# A nanobody against a Leptospirillum BFN domain

A tryptophan on one of the target's strands lay in the middle of the site, with the nanobody's CDR3 running along its backbone and around its ring. The target was a BFN domain-containing protein from Leptospirillum, possibly a single domain of it. Nothing was tested at the bench, so all structures and effects on binding here are a model's predictions.

Target sequence: MLEFEVREIIFDGMTKSYILILQDLEKEHTLPIWIGPFEAQSISMGRANQPPERPQTHDLFNALLEHLDVKVLSVVISRVEEGTFYAALHLLSKDSEFSIDARPSDAIAVALRAKAPIFVKEEVLDQMPDAPDFRQLLDHPEESDSPES

Starting nanobody: EVQLVESGGGLVQPGGSLRLSCAASGRTDGFSFMGWYRQAPGKGRELVAGIRGDGGRTGYADSVKGRFTISRDNAKNTLYLQMNSLRPEDTAVYYCAFLKPNLSSYGGAYYAYWGQGTLVTVSS

Modelled complex:
């Protein structure tokens, strides 16, 4: 599997939804994931490392994990089935590793706050044709409906 | 379901021009991205040019920038690729693809719909 990072979050005017753009560290693959506005806002905050004045849902979730001494090891986007990406949030409690099924958006929001790596299995990349990584295709130069604007 | 049919391929001399067409029929709404891909013999399929579904913004691979122009006629549901200053390395089967995102759940991927391909041969 390959390590990825959050490249950008943009607004898709056609679907009126947000696109989470992941890119691998070698910049050879781009993976777009369509997400909701609240999830886009949470990921933008976690990426910017700018905590809000009051903890929001993912901040509270990470605080609970820390209180329980549970470490976030990684997020893996593990499969795509019928047009839906599935993610596993990999955790460590004492010496026991376990994983929880999660939406990619939630798992990534948690991983960003915990500074844990994000991975995508190569099987997922093989099933998805290369989406364009042409910046001009993914940006809205006049209007950006990013969660922070 | 959308059906895509490419046309306009053929044999052309280096420096020549061709215009590819991709006619879409059936359900032609809801696509976030449309593009042209090409596959040379023994190589993988590569993205050549793309256009956003909600606007006229376009993008190109470096190897074709300045020579190829993608465009769309929404009234005819047809995607075009104008190829100018053709080179032997542009020889490939060209495919159009329409990408429709899945919005039924958060974490949506997309479905890719492909045409059958049209052969472009550039030889001296």
């Amino acid at each position: 599997m390959l390590e990825f990072e959050v490249r950008e979050i943009i607004f898709d005017g056609m679907t009126k939804s947000y696109i989470l753009i992941l890119q691998d560290l070698e910049k050879e693959h781009t993976l777009p994931i369509w997400i909701g506005p609240f999830e886009a806002q949470s990921i933008s905050m976690g990426r910017a490392n700018q905590p809000p004045e009051r903890p929001q849902t993912h901040d509270l979730f990470n605080a609970l994990l820390e209180h329980l001494d549970v470490k976030v090891l990684s997020v893996v986007i593990s499969r795509v089935e019928e047009g839906t990406f599935y993610a596993a949030l990999h955790l460590l409690s004492k010496d026991s590793e376990f994983s929880i099924d999660a939406r990619p958006s939630d798992a990534i929001a948690v991983a960003l706050r915990a500074k844990a790596p994000i991975f995508v299995k190569e099987e997922v990349l093989d099933q998805m044709p290369d989406a364009p990584d042409f910046r001009q295709l993914l940006d809205h130069p006049e209007e950006s409906d990013s969660p922070e604007s | 379901e959308v059906q895509l049919v490419e046309s306009g391929g053929g044999l052309v001399q280096p420096g020549g021009s061709l215009r590819l067409s991709c006619a879409a029929s059936g359900r032609t709404d809801g696509f976030s991205f449309m593009g042209w891909y090409r596959q040379a013999p023994g190589k993988g399929r590569e993205l050549v040019a793309g256009i956003r579904g909600d606007g006229g913004r376009t993008g190109y691979a470096d190897s074709v920038k300045g020579r190829f122009t993608i465009s769309r006629d929404n009234a005819k549901n047809t995607l075009y690729l104008q190829m100018n200053s053709l080179r032997p390395e542009d020889t490939a089967v060209y495919y159009c693809a329409f990408l429709k995102p899945n919005l039924s759940s958060y974490g949506g991927a997309y479905y890719a719909y492909w045409g059958q391909g049209t052969l472009v041969t550039v030889s001296s």

Numbering runs sequentially along each chain and follows no antibody scheme. At the start, binder G107, G108 and A109 made backbone hydrogen bonds with that tryptophan, W34, and with target F85 and G83. CDR1 and CDR2 reached the region around target D12 and, together with the framework, the stretch from D130 onward. Each trial was compared with the template, meaning the best design so far.

## CDR2 and the edges of CDR3

Trial 1 combined G to V at position 59 in CDR2 with Y to F at position 111 in CDR3, and predicted affinity was about the same. The valine rested against target L137, which glycine had only grazed. The phenylalanine stayed on target E82 and G83 but lost the hydrogen bond to the E82 backbone. The effects may have been small or may have cancelled, and neither mutation was kept.

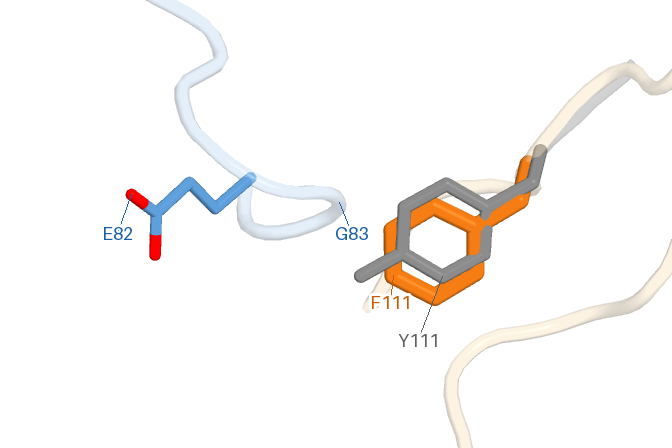
Y to F at position 111, with the old side chain in gray, the new one in orange, and target E82 and G83 in blue. Throughout, dashed lines are the polar contacts of just the one model drawn; the description keeps to bonds found in a majority of the models.

In trial 2, G to M at position 50 in CDR2 was expected to enhance affinity. Glycine had hardly reached target L137, whereas methionine lay against P132, F134 and L137. Its flexible, nonpolar side chain probably filled an empty space beside this hydrophobic patch. M50 became part of the template.

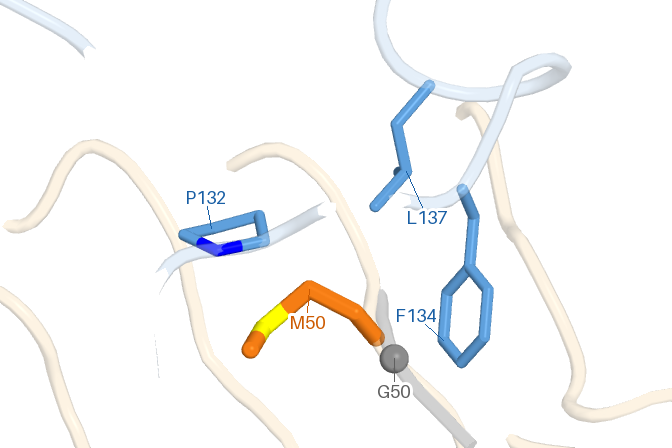
G to M at position 50, with target P132, F134 and L137.

Trial 3 paired G to R at position 55 in CDR2 with G to L at position 108 in CDR3, and was expected to reduce affinity greatly. Position 55, previously without a stable partner, formed a salt bridge with target D145. The leucine kept the backbone bond to target W34 and also pressed against that residue, but binder S32 and L103 lost their packing there, and binder N102 lost its bond to target T84. This suggested crowding around the tryptophan, although the pair could not isolate a cause. Both were dropped.

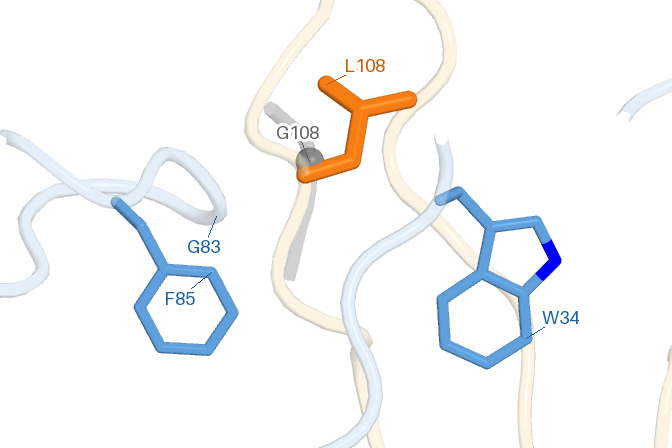
G to L at position 108, with target W34, G83 and F85.

## CDR1 and CDR2 along the helix at target L137

Trial 4, F to I at position 33 in CDR1 with R to Q at position 57 in CDR2, was expected to reduce affinity. The phenylalanine had spanned target I19, W34 and P132, while isoleucine touched P132 and F134. Glutamine traded arginine's bond to the target Q136 backbone for one to L137, and binder D54 lost its bond to target G13. Removing an aromatic ring from beside the tryptophan was a plausible cost, but either mutation could have contributed. The template stood.

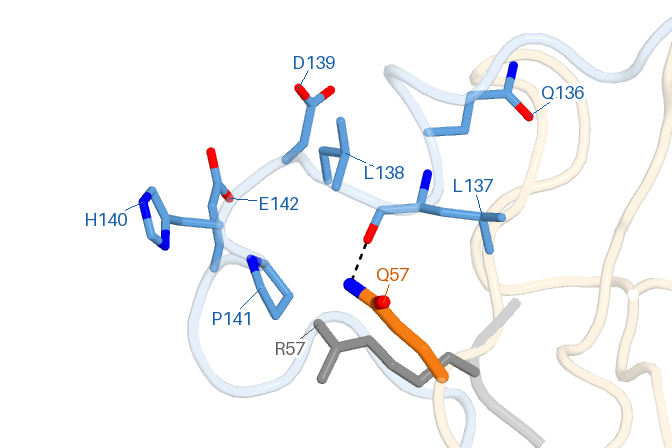
R to Q at position 57, with the target stretch from Q136 to E142.

For trial 5, R to M at position 57 and G to S at position 107 in CDR3, the model predicted little change in affinity. Methionine replaced the hydrogen bond to target Q136 with nonpolar contacts to L137 and L138. Serine preserved the backbone bonds to target W34 and F85, so a small side chain apparently fitted there. Neither was carried forward.

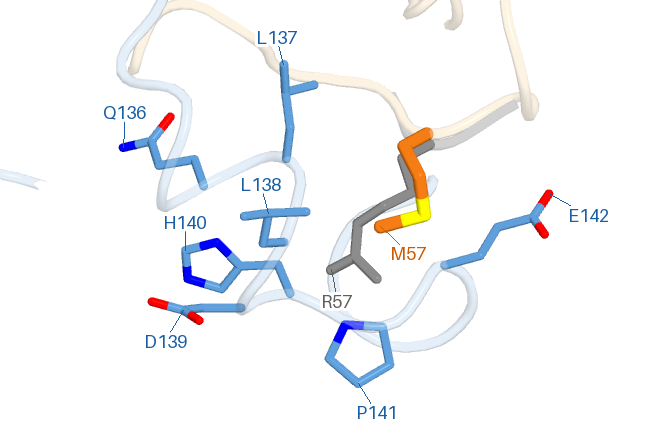
R to M at position 57, with target Q136, L137, L138 and their neighbours.

Trial 6 introduced D to L at position 54 and G to Y at position 59, both in CDR2, and together they were expected to enhance affinity. The aspartate had bonded to the target G13 backbone but sat near another negative charge, target D12. Leucine kept only the contact with target M14. Tyrosine covered target P132, D133, Q136 and L137, a surface that glycine had scarcely met.

Nearby, binder R52 gained a salt bridge with target D12, while binder S32 lost its contacts with D12 and W34. Relief of charge repulsion and broader packing could both have helped, and both mutations entered the template.

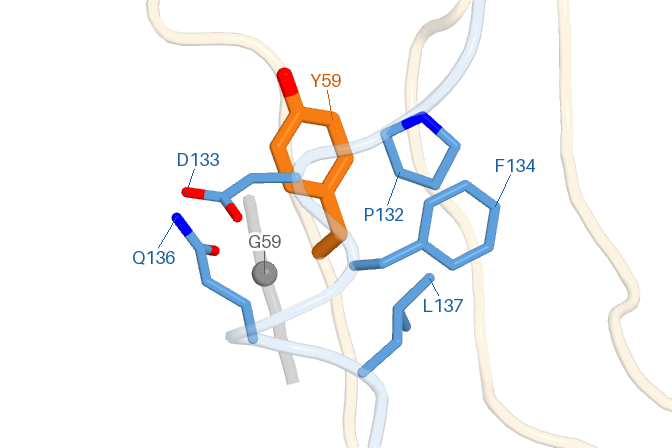
G to Y at position 59, with target P132, D133, F134, Q136 and L137.

## CDR3 around target W34

Shortening a CDR3 side chain in trial 7, L to V at position 103, was expected to reduce affinity. Leucine had leaned on target W34, whereas valine touched T15 instead. The shorter branch probably could not reach the indole ring, and leucine stayed.

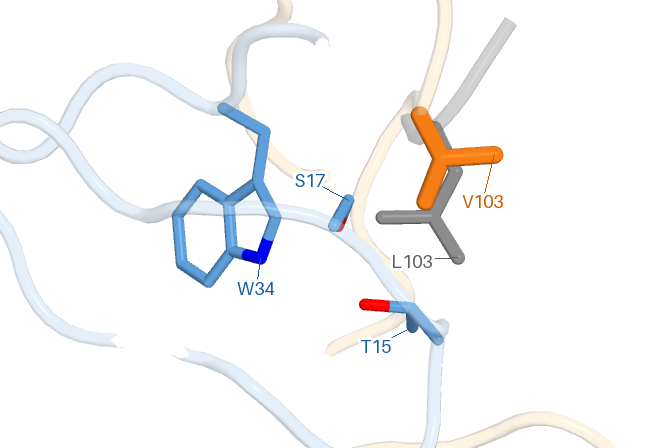
L to V at position 103, with target T15, S17 and W34.

Trial 8 made G to L at position 108 alone, which was expected to reduce affinity sharply. Glycine had bonded to the target W34 backbone, but the mutant could not be placed reliably on the target, so there were no new contacts to interpret. The leucine was enough for a large predicted loss without the arginine of trial 3, and it was discarded.

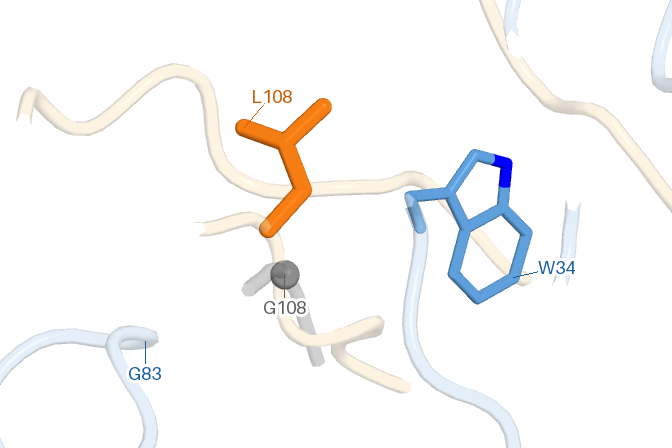
G to L at position 108, with target W34 and G83.

With Y to F at position 110 in CDR3, trial 9 was expected to enhance affinity. Tyrosine had contacted target P32, W34, M128 and F134, and phenylalanine retained only W34 and F134, so the contacts alone did not explain the gain. Possibly the hydroxyl had been costly to bury among nonpolar residues without a hydrogen-bond partner. The template took on F110.

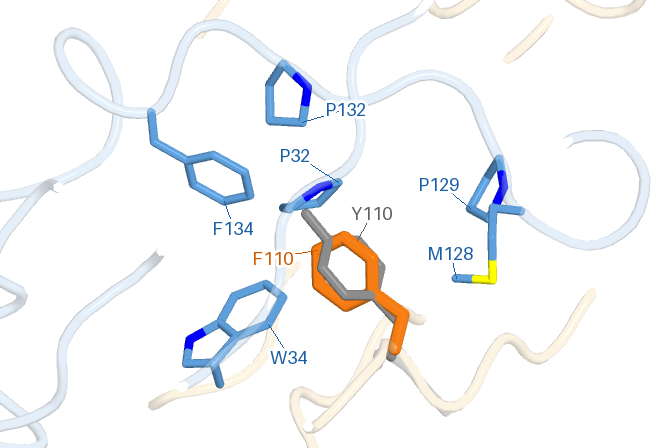
Y to F at position 110, with target P32, W34, M128 and F134.

Trial 10 joined A to K at position 109 with Y to L at position 111 and was expected to reduce affinity severely. Lysine kept alanine's backbone bond to target G83 and its contacts with G83, F85 and M128. Leucine lost tyrosine's hold on target E82 and G83, and the whole nanobody shifted. A long, charged side chain in a nonpolar spot, the missing ring, or both could have been responsible. Neither mutation was retained.

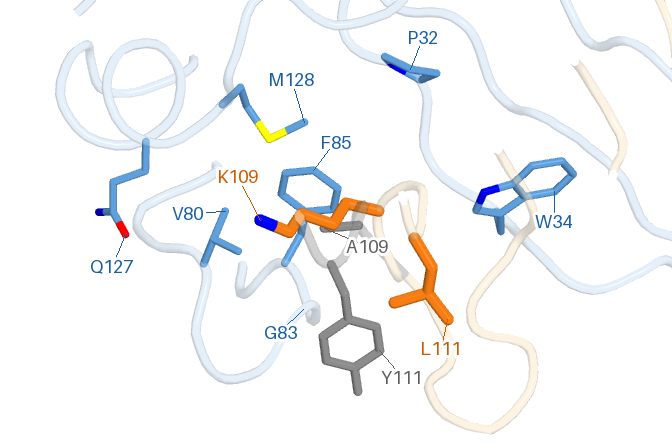
A to K at position 109 and Y to L at position 111, with target V80, G83, F85 and M128.

In trial 11, G to P at position 107 with F to Y at position 110 was expected to reduce affinity by a wide margin. Proline touched target F85, R103 and P104 and kept the backbone bond to F85, but lost the one to W34, consistent with its lack of an amide hydrogen. Tyrosine regained target P32 and M128 and left F134. Undoing trial 9 probably accounted for part of the loss, and disturbed backbone pairing may have added to it. The template was unchanged.

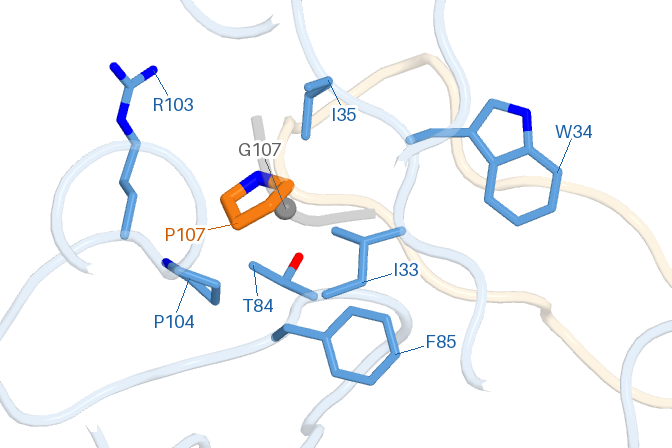
G to P at position 107, with target W34, F85, R103 and P104.

## The CDR1 ring and the CDR3 backbone

Predicted affinity held about steady in trial 12, F to Y at position 33. In this template the phenylalanine lay against target F134, L137 and L138, and tyrosine kept F134 and L137. The ring seemed to do the same job with or without a hydroxyl, and F33 remained.

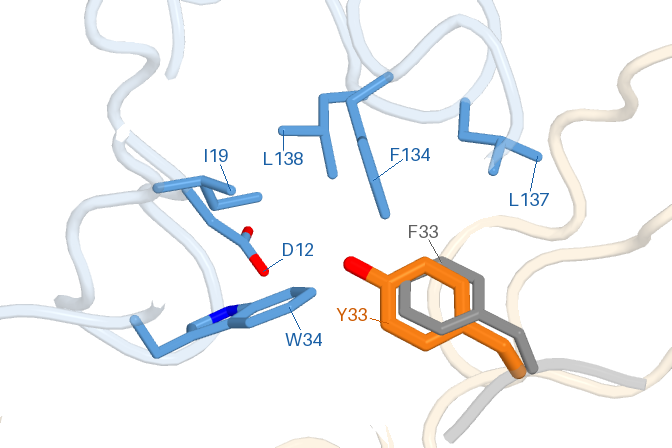
F to Y at position 33, with target F134, L137 and L138.

Trial 13 put G to L at position 108 into the template that now carried F110, and it was again expected to reduce affinity greatly. Leucine kept the backbone bond to target W34 and added side-chain contact, yet binder F31 came away from target M14 and T15, and binder F33 from target L138. Making room for leucine may have unseated CDR1, or the loop may have needed a conformation that glycine adopts more easily. Glycine was kept.

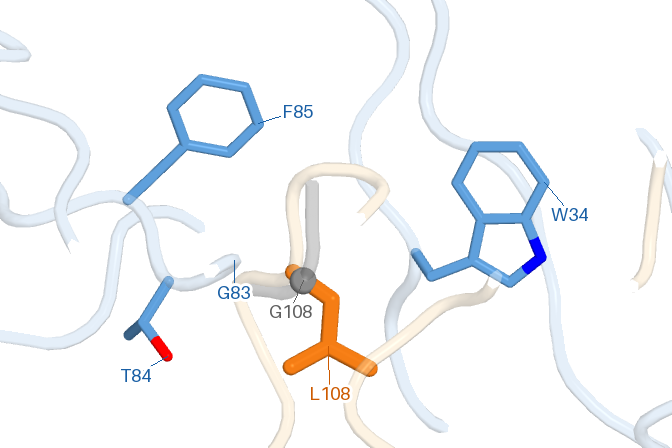
G to L at position 108, with target W34, G83, T84 and F85.

Next door, A to V at position 109 in trial 14 was expected to reduce affinity steeply. Valine maintained the backbone bond to target G83 and the contact with F85, but lost M128. Binder F31 again left target M14 and T15, and binder R52 lost its salt bridge with target D12. Since valine is uncharged, limited room was a likely explanation that would also fit the lysine of trial 10. Alanine stayed.

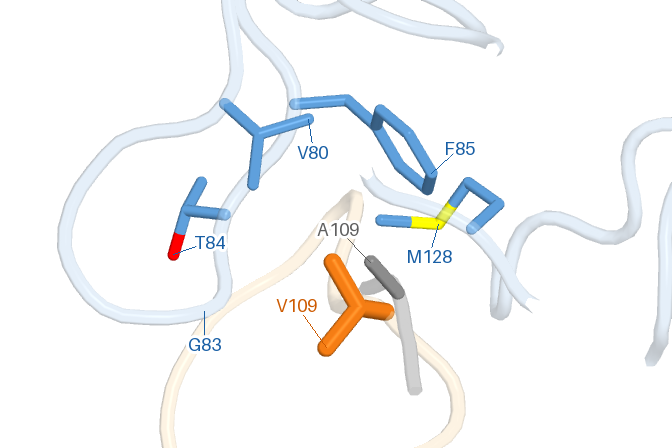
A to V at position 109, with target V80, G83, F85 and M128.

## CDR2 between target M14 and D139

Trial 15 combined L to F at position 54 with G to N at position 55, leaving expected affinity essentially unchanged. Phenylalanine met target M14 as leucine had. Asparagine touched M14 more fully than glycine and bonded to target D139 and the L137 backbone, while binder R57 lost its bond to target Q136. The new bonds may have done little more than replace bonds to water. Neither mutation was adopted.

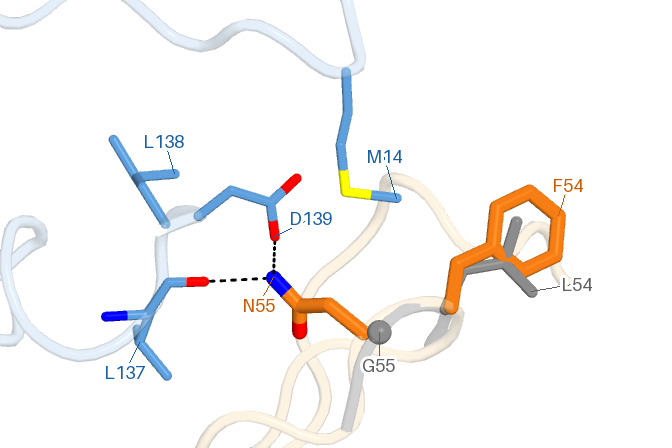
L to F at position 54 and G to N at position 55, with target M14, L137, L138 and D139.

The mutation in trial 16, Y to K at position 59, was expected to reduce affinity. Lysine still reached target D133 and L137 but gave up P132 and Q136, and it formed no salt bridge with the aspartate. Binder L47 and R57 also lost their bonds to target D130 and Q136, respectively. A broad ring appeared to suit this surface better than a narrow charged chain, and Y59 was retained.

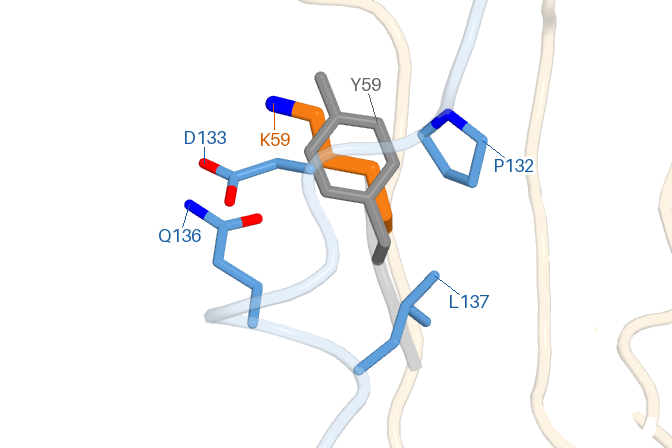
Y to K at position 59, with target P132, D133, Q136 and L137.

Trial 17, R to Y at position 57, had no appreciable effect on predicted affinity. Arginine had bonded to the target Q136 backbone and formed a salt bridge with D139, whereas tyrosine simply rested on L137 and D139. As with methionine earlier, packing seemed able to substitute for polar contacts here. The template kept R57.

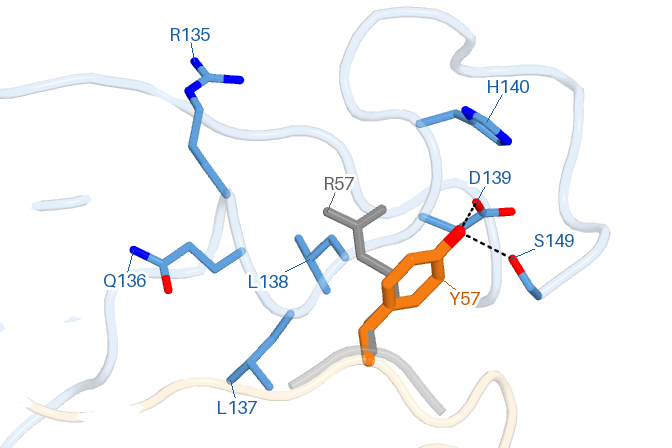
R to Y at position 57, with target Q136, L137, L138 and D139.

## The whole interface

The best design came from trial 9 and carried G to M at position 50, D to L at position 54, G to Y at position 59 and Y to F at position 110. Together these were expected to enhance affinity greatly over the start, and the interface was modelled with confidence.

Final nanobody: EVQLVESGGGLVQPGGSLRLSCAASGRTDGFSFMGWYRQAPGKGRELVAMIRGLGGRTYYADSVKGRFTISRDNAKNTLYLQMNSLRPEDTAVYYCAFLKPNLSSYGGAFYAYWGQGTLVTVSS

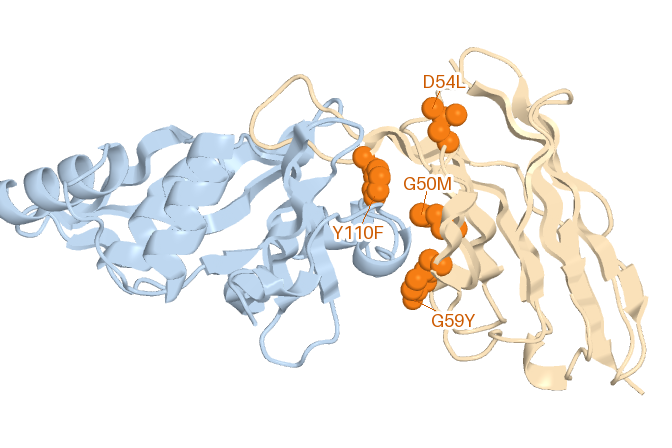
The final complex, with the target in pale blue, the binder in pale orange, and side chains that differ from the start as orange spheres.

The predictions favored a compact CDR3 segment at positions 107 to 109, pairing through its backbone with target W34, F85 and G83. Glycine at 108 and alanine at 109 were preferred to every larger residue tried. Serine appeared tolerable at 107, while the design with proline fared poorly. Around this core, the model preferred leucine to valine at 103 and phenylalanine to tyrosine at 110, both against target W34. Aromatic rings at 33 and 111 also looked worth keeping, though they were removed only in paired mutations.

In CDR2, the predictions favored covering the target patch from P132 to L137 with methionine at 50 and tyrosine at 59. A nonpolar residue at 54 suited target M14 and avoided a like charge near D12, although its benefit was never isolated. Positions 55 and 57 showed no clear gain from new contacts. Overall, the model favored adding hydrophobic bulk where CDR2 left room, and avoiding it where the CDR3 backbone already lay against the target.